Side-chain replacements in a minibinder against a DUF493 protein

The target is a DUF493 domain-containing protein from Flavobacteriales.

Target sequence: MTSSQNSEEFYQRFLEKLKISHSWPGMYMFKFIMPTNSSYVDELILIFKDFDINISKKYSSNRKFLSISINIRLDLPEEVIKLYKKTRHFKGLIRL

Starting binder: QNFDKSDALDLIKFLLELMQDSGGISKEEKIQLAPVIFEILDRAGASSELTEFVKKVIERVFKN

Predicted starting complex, target first:
Amino acid sequence: MTSSQNSEEFYQRFLEKLKISHSWPGMYMFKFIMPTNSSYVDELILIFKDFDINISKKYSSNRKFLSISINIRLDLPEEVIKLYKKTRHFKGLIRL
Amino acid sequence: QNFDKSDALDLIKFLLELMQDSGGISKEEKIQLAPVIFEILDRAGASSELTEFVKKVIERVFKN
Repeated sequence: MTSSQNSEEFYQRFLEKLKISHSWPGMYMFKFIMPTNSSYVDELILIFKDFDINISKKYSSNRKFLSISINIRLDLPEEVIKLYKKTRHFKGLIRL
Repeated sequence: QNFDKSDALDLIKFLLELMQDSGGISKEEKIQLAPVIFEILDRAGASSELTEFVKKVIERVFKN
């Protein structure tokens, strides 16, 4: 597991999977899970504002947790990696 | 506890529901989600009995 925790090696493997699992240009779906009352929800969405996106939300049964799905058209798989990296500072965010 | 156990359990339930919904999450995403669930269990101070129950639920998801 030590080499799998190197974030650059993780992103390189992720990039290679994106190239074979999706068509580029094409659609990719980001899925984020966070507490419903997170102060950064609007800031998270703003990262994607310059793209053509569709957003859907799903709440846990007691509505304390929120899943945000962002379906986005991207030209290159590298753009997925760049966008994920922009979300690294959000506390408590689960990135699928 | 810093994080209410009720909140942690609700999150785990939500994550397990997402894993079971075949239309909403890929197999790769399910694989990535399993260790997150166990991290939440650990931080919440979950008993070994609860942790083992969650392990069995996750194993069942991957067998389907």

All structures and changes in binding described here are computed predictions, and none has been confirmed by measurement.

Step 1. With the starting binder as the reference, what follows from changing Asp10 to Trp, Phe14 to Thr and Asp21 to Trp in its first helix? Prediction: Binding is expected to be weaker. Neither design settles into a reliable position on the target, so contacts cannot explain the difference.

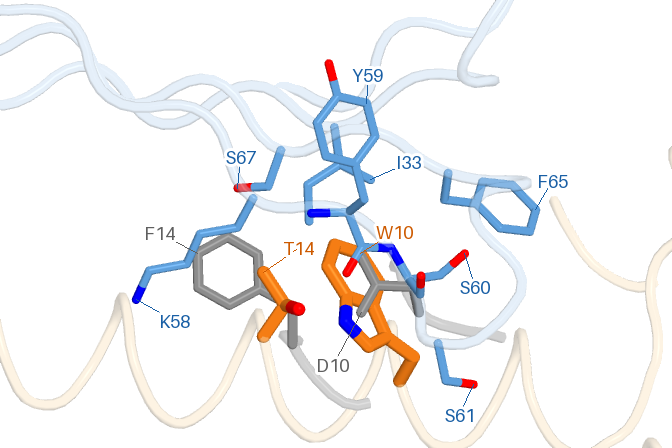
Asp10 to Trp and Phe14 to Thr near target Ile33, Lys58 and Phe65, with old side chains gray, new ones orange and target residues blue. These views use one predicted model apiece and draw its polar contacts as dashes; the description keeps to bonds found in a majority of the models.

Step 2. What happens when the binder's loop takes Ile25 to Val, and its second helix Glu28 to Arg and Val36 to Glu? Prediction: The combination is computed to be favorable and becomes the reference. A defined complex appears, in which Glu36 rests against target Ile94, hydrogen-bonds to the backbone of Arg95 and pairs with that arginine's charge. Val25 and Arg28 make no lasting contact, so the acid is the likeliest contributor, though it is not tested alone.

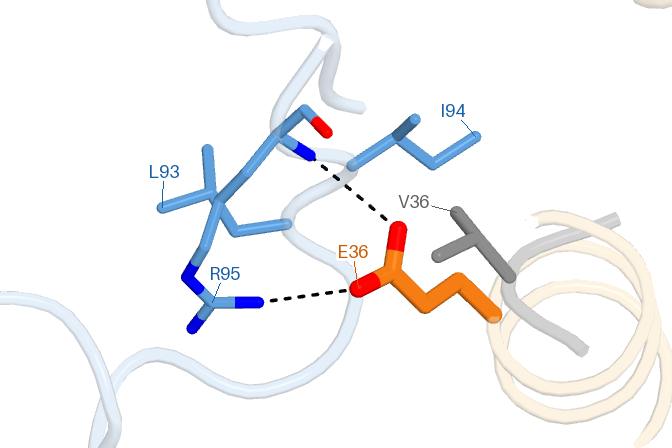
Val36 to Glu beside target Leu93, Ile94 and Arg95.

Step 3. How does the binder fare with Ser6 to Asp, Leu11 to Met and Glu36 to Ala? Prediction: These replacements are expected to reduce affinity. Ala36 still touches target Ile94 but cannot form the polar links to Arg95. Met11 keeps target Phe65 while losing Ile94, and Asp6 only grazes Asn62. Either loss could matter.

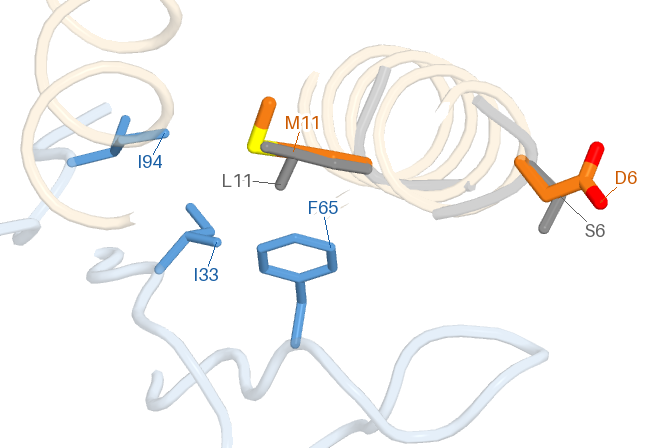
Leu11 to Met and Ser6 to Asp, with target Ile33, Phe65 and Ile94.

Step 4. What does Ser22 to Trp do in the binder's loop? Prediction: It is predicted to be deleterious. The serine only brushes target Lys31, and with tryptophan the binder can no longer be placed reliably. A bulky ring probably fits poorly beside this lysine.

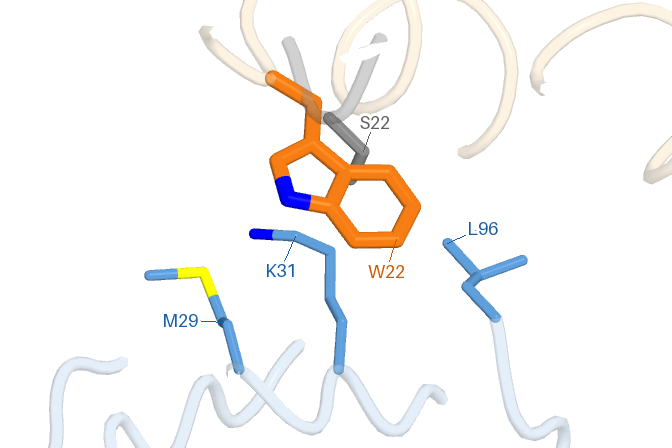
Ser22 to Trp near target Met29, Lys31 and Leu96.

Step 5. What is the effect of Asp7 to Met, Phe14 to Ser and Glu36 to Val? Prediction: The variant is expected to be a much weaker binder, with no dependable binding arrangement. In the reference, binder Phe14 lies against target Ile33, Lys58 to Ser60 and Phe65 to Ser67, a broad surface that serine is too small to cover. Asp7 and Glu36 also give up the charges that paired with target Lys64 and Arg95, so the cause may be shared.

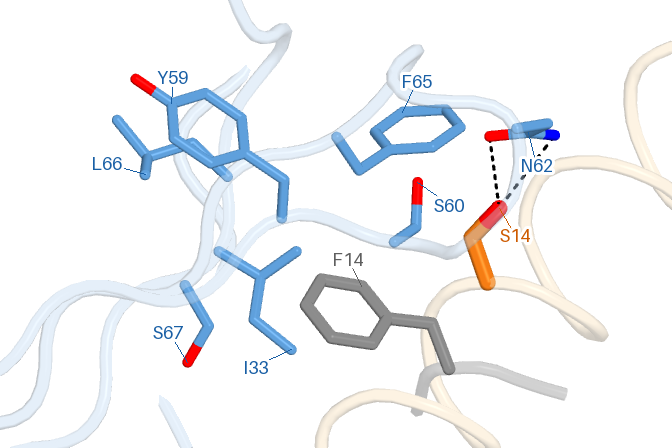
Binder Phe14 to Ser among target Ile33, Tyr59, Phe65 and Ser67.

Step 6. How do Asp21 to Leu, Glu36 to Val and Glu39 to Ser affect the complex? Prediction: Predicted binding is weaker. Leu21 and Val36 still touch target Lys58 and Ile94, but the salt bridges to Lys58 and Arg95 are gone. Position 39 had little contact to lose. The binder shifts and its Asp10 picks up target Lys64, apparently too little compensation.

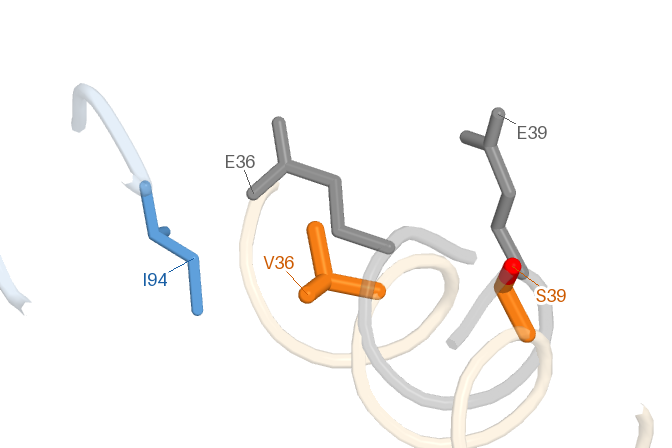
Glu36 to Val and Glu39 to Ser, with target Ile94.

Step 7. What comes of Met19 to Gln in the first helix? Prediction: The replacement is computed to be unfavorable. Methionine lies against target Leu96, whereas glutamine, similar in length but polar, finds no stable partner. The binder moves, and its Leu15 and Glu36 both leave target Ile94. This suggests that the surface around Leu96 prefers nonpolar company.

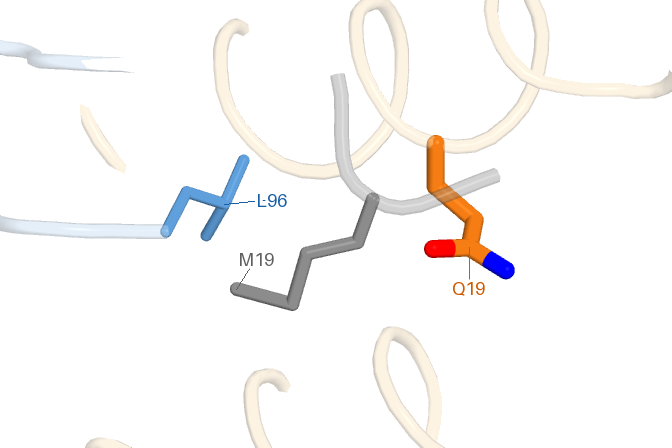
Met19 to Gln beside target Leu96.

Step 8. What results from Phe14 to Tyr, Glu36 to Phe, Glu39 to Ala and Arg43 to Lys together? Prediction: They are predicted to be strongly deleterious, leaving the binder's placement uncertain. Tyrosine adds a hydroxyl to a closely surrounded ring, and Phe36 cannot pair with target Arg95. Lys43 also replaces an arginine that hydrogen-bonded to the backbone of target Lys91. These effects cannot be separated.

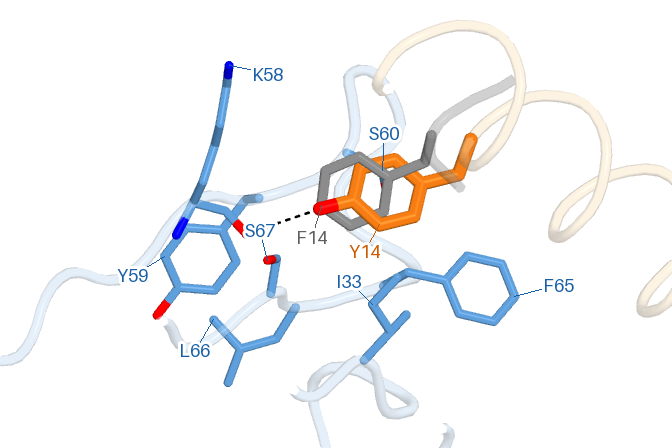
Binder Phe14 to Tyr among target Ile33, Lys58, Tyr59 and Phe65.

Step 9. What does Glu29 to Met do in the binder's second helix? Prediction: It is expected to enhance affinity and is carried forward. The glutamate formed a salt bridge with target Lys17, while the methionine nestles against target Met29, Lys31 and Leu96. The binder shifts, so that its Gly24 backbone hydrogen-bonds to Lys31 and its Asp10 engages Lys64 and Phe65, although Phe3 and Asp7 lose contacts. Covering nonpolar surface seems to be worth more here than the charge pair.

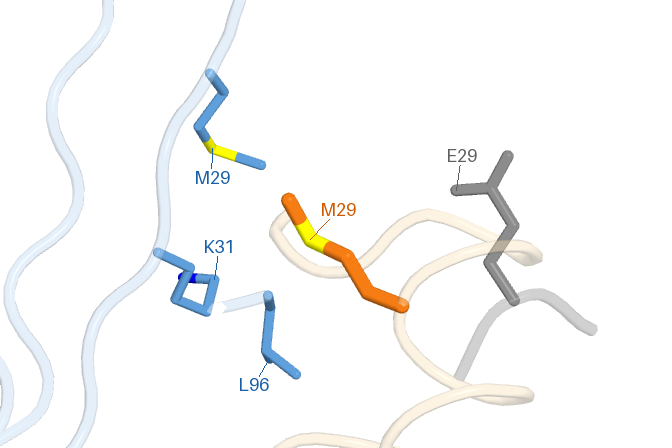
Binder Glu29 to Met beside target Met29, Lys31 and Leu96.

Step 10. What happens with Gly24 to Glu, Arg28 to Met and Gln32 to Met? Prediction: Predicted binding is much weaker. The methionines find new partners among target Gln5, Phe10, Arg13, Phe14 and Lys17. However, the binder moves, losing its hydrogen bonds to target Lys31 and Tyr28 and the contact between position 32 and Leu96. The new packing may draw it away from a better fit.

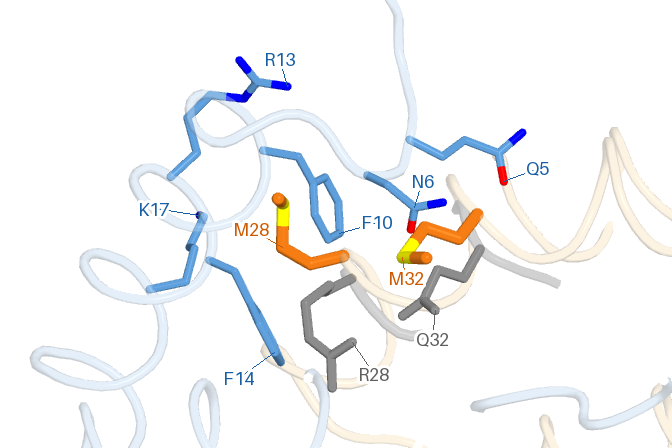
Arg28 to Met and Gln32 to Met near target Gln5, Phe10, Arg13, Phe14 and Lys17.

Step 11. How does the binder respond to Ser22 to Asp, Gly24 to Ser and Glu39 to Arg? Prediction: It is expected to be a much stronger binder and becomes the reference. Asp22 forms salt bridges with target Lys31 and Lys58, where serine had no persistent contact. Ser24 hydrogen-bonds to Lys31 and touches target Met29, while Arg39 stays unengaged. The loop's fit to the lysines probably explains the gain, though no replacement is isolated.

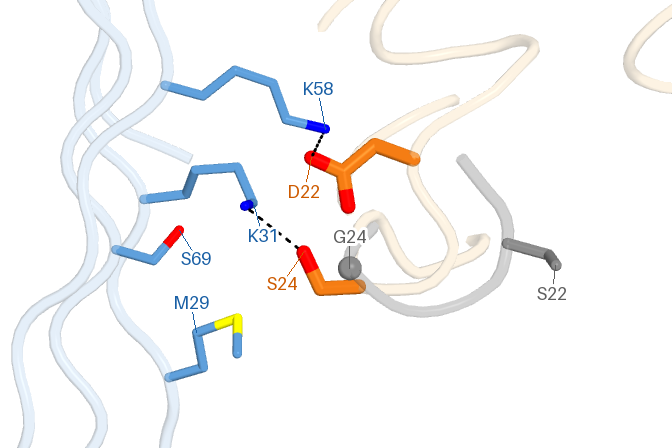
Gly24 to Ser and Ser22 to Asp, with target Met29, Lys31 and Lys58.

Step 12. What follows from Leu11 to His, Leu15 to Val and Asp22 to Phe? Prediction: The set is computed to be highly unfavorable, and no convincing complex emerges. Phe22 cannot balance the target's lysines. Histidine is more polar than the leucine that met target Phe65, and valine is shorter than the one that reached Ile33 and Ile94. Any of these could contribute.

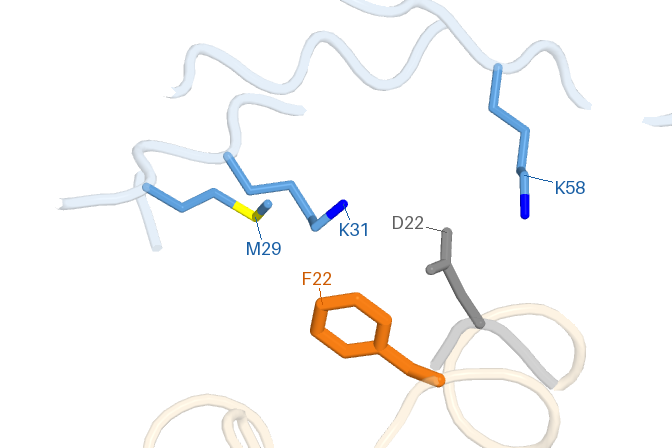
Asp22 to Phe near target Met29, Lys31 and Lys58.

Step 13. What is the effect of Asp10 to Ser in the first helix? Prediction: It is predicted to be about neutral, and the reference stays. Serine keeps the hydrogen bond to target Asn62 and the contact with Phe65, but loses the salt bridge to Lys64. That pair seems dispensable, perhaps because binder Asp7 also pairs with this lysine in the reference.

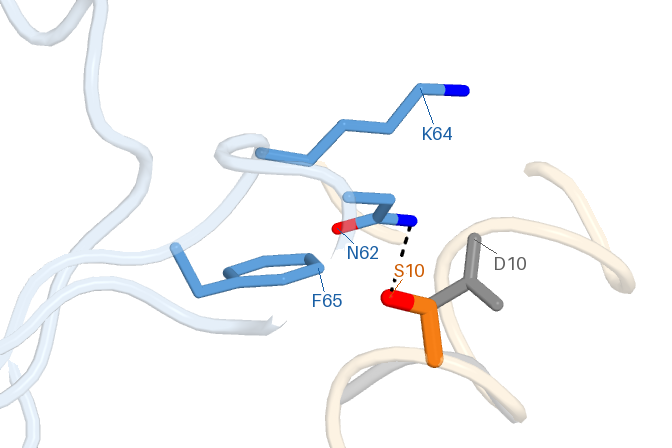
Asp10 to Ser beside target Asn62, Lys64 and Phe65.

Step 14. How does the binder fare with Phe14 to Ser, Met29 to Leu and Glu36 to Tyr? Prediction: These are expected to reduce affinity sharply, and the binder has no well-defined position. As in step 5, losing the broadly packed ring is a plausible cause. Branched leucine may also fit poorly against target Met29, Lys31 and Leu96. Glu36 was making only marginal contact in this reference.

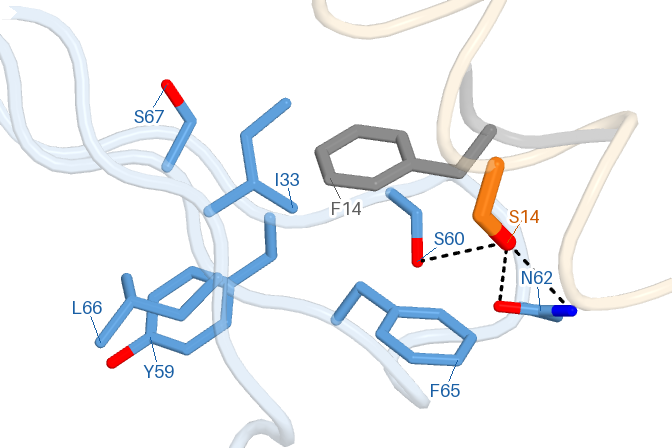
Binder Phe14 to Ser among target Ile33, Ser60, Phe65 and Leu66.

Step 15. What comes of Ser6 to Asp, Asp7 to Trp, Phe14 to Tyr and Asp22 to Phe? Prediction: Predicted binding is far weaker, without a trustworthy model of the complex. Aromatic rings replace the acids that paired with target Lys64, Lys31 and Lys58. Those lost charges, the hydroxyl at position 14, or both may be responsible.

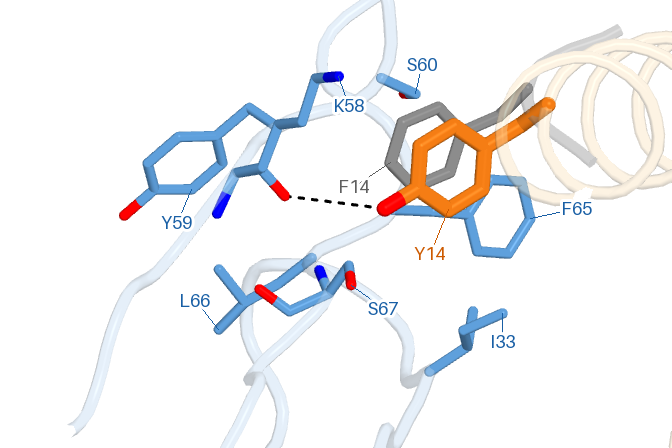
Binder Phe14 to Tyr near target Lys58, Tyr59, Phe65 and Ser67.

Step 16. What do Leu11 to Met, Phe14 to Tyr and Arg28 to Val do together? Prediction: They are computed to be very unfavorable. Met11 adds contacts with target Ile33 and Ile94, but Tyr14 no longer reaches Lys58, Tyr59 or Leu66. Val28 cannot hydrogen-bond to target Tyr28, and binder Gln32 leaves Leu96. The tyrosine appears to seat less fully than phenylalanine, although its share of the decline is unknown.

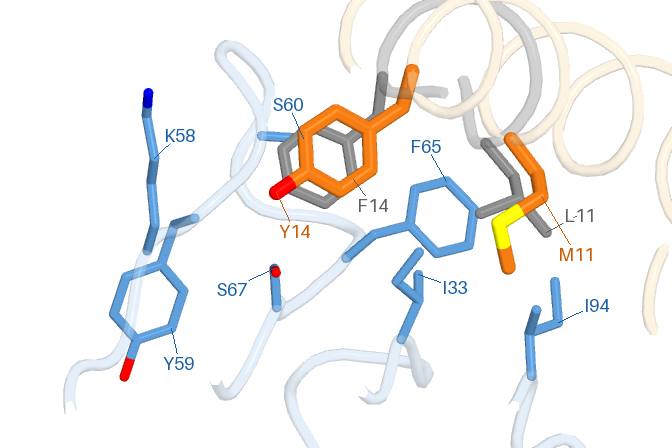
Binder Phe14 to Tyr and Leu11 to Met, with target Ile33, Lys58, Phe65 and Ile94.

Step 17. What happens with Phe3 to Met and Asp4 to Ser near the binder's N-terminus, plus Asp21 to Asn and Gln32 to Thr? Prediction: The combination is predicted to be beneficial and is kept. Thr32 preserves the contact with target Leu96, Met3 only skims Phe65, and positions 4 and 21 remain unengaged. The contacts offer no clear reason for the gain.

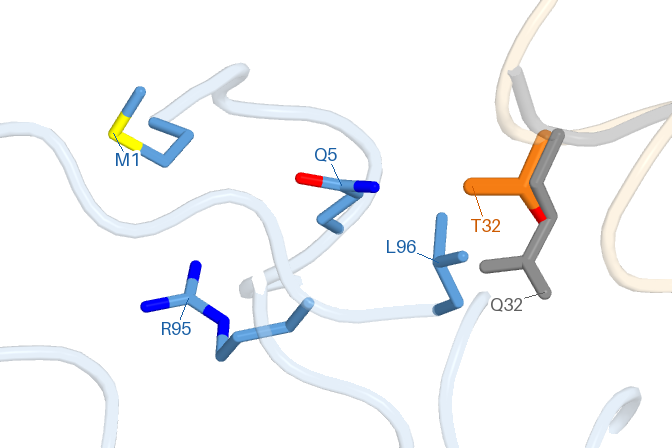
Gln32 to Thr near target Gln5, Arg95 and Leu96.

Step 18. How do Asp10 to Glu, Arg28 to Ala and Glu36 to Arg affect the complex? Prediction: The variant is expected to be a far weaker binder. Glu10 trades the salt bridge with target Lys64 for hydrogen bonds to Ser61 and the nearby backbone. Ala28 loses the hydrogen bond to target Tyr28, and Arg36 brings positive charge close to target Arg95. Since step 13 tolerates losing the Lys64 pair, the repulsion and the lost Tyr28 bond are likelier causes.

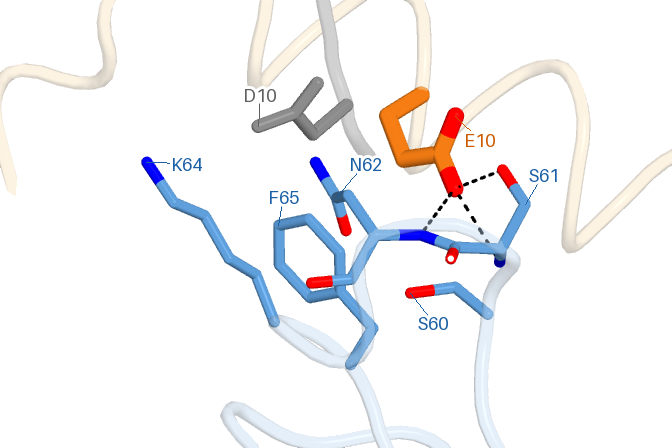
Asp10 to Glu beside target Ser60, Ser61, Asn62, Lys64 and Phe65.

Step 19. What results from Gln1 to Tyr, Leu11 to Pro, Leu15 to Tyr and Glu36 to Val? Prediction: These are predicted to be severely deleterious, and the binder's position becomes unresolved. Proline may disrupt the first helix where it meets target Phe65, while Tyr15 may crowd Ile33 and Ile94. Gln1 had only a glancing contact with target Gly92, and Glu36 lay against Ile94. No single cause can be assigned.

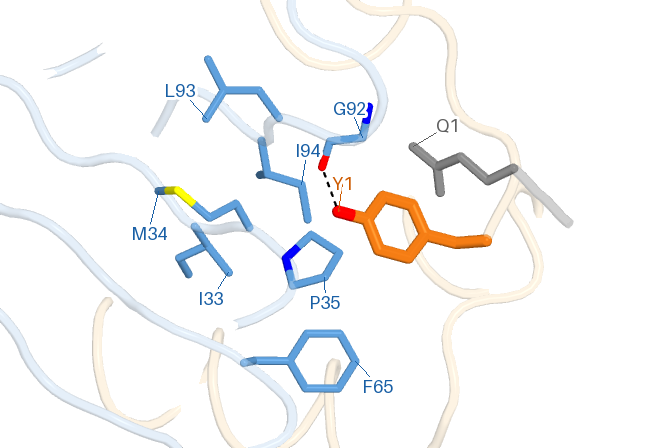
Gln1 to Tyr, with target Ile33, Phe65, Gly92 and Ile94.

The best design is that of step 17, which also carries the replacements from steps 2, 9 and 11. Its modelled interface is well defined, and its predicted binding is much stronger than that of the starting binder.

Final binder: QNMSKSDALDLIKFLLELMQNDGSVSKRMKITLAPEIFRILDRAGASSELTEFVKKVIERVFKN

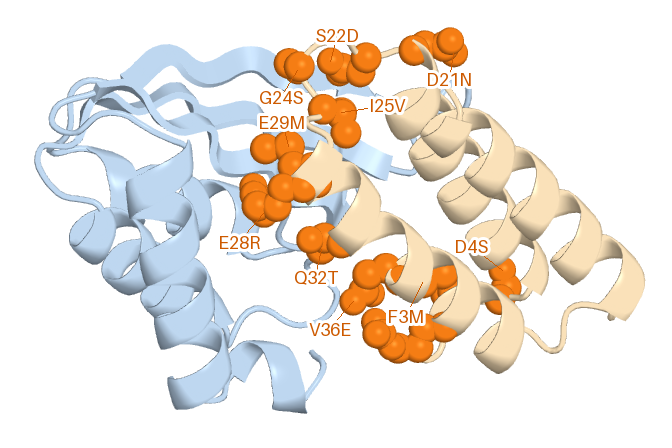
The whole final complex, with the target pale blue, the binder pale orange and side chains that differ from the start as orange spheres.

The predictions favor a nonpolar center with polar partners around it. On the binder's first helix, Phe14 covers the target strands around Ile33 and Phe65, supported by Leu11, Leu15 and Leu18. On the second, Met29, Thr32 and Leu33 gather around target Leu96. Single replacements support methionine over a polar residue at binder positions 19 and 29.

Around this center, the models favor Asp22 between target Lys31 and Lys58, a small hydrogen-bonding Ser24, Arg28 reaching target Tyr28, and Glu36 beside target Ile94. Binder Asp7 pairs with target Lys64, while position 10 accepts either aspartate or serine.

The predictions argue against an aromatic ring at binder position 22, a smaller or hydroxylated residue at 14, proline at 11, and positive charge at 36 near target Arg95. Apart from tryptophan at 22, these warnings rest on combined replacements and are therefore less certain.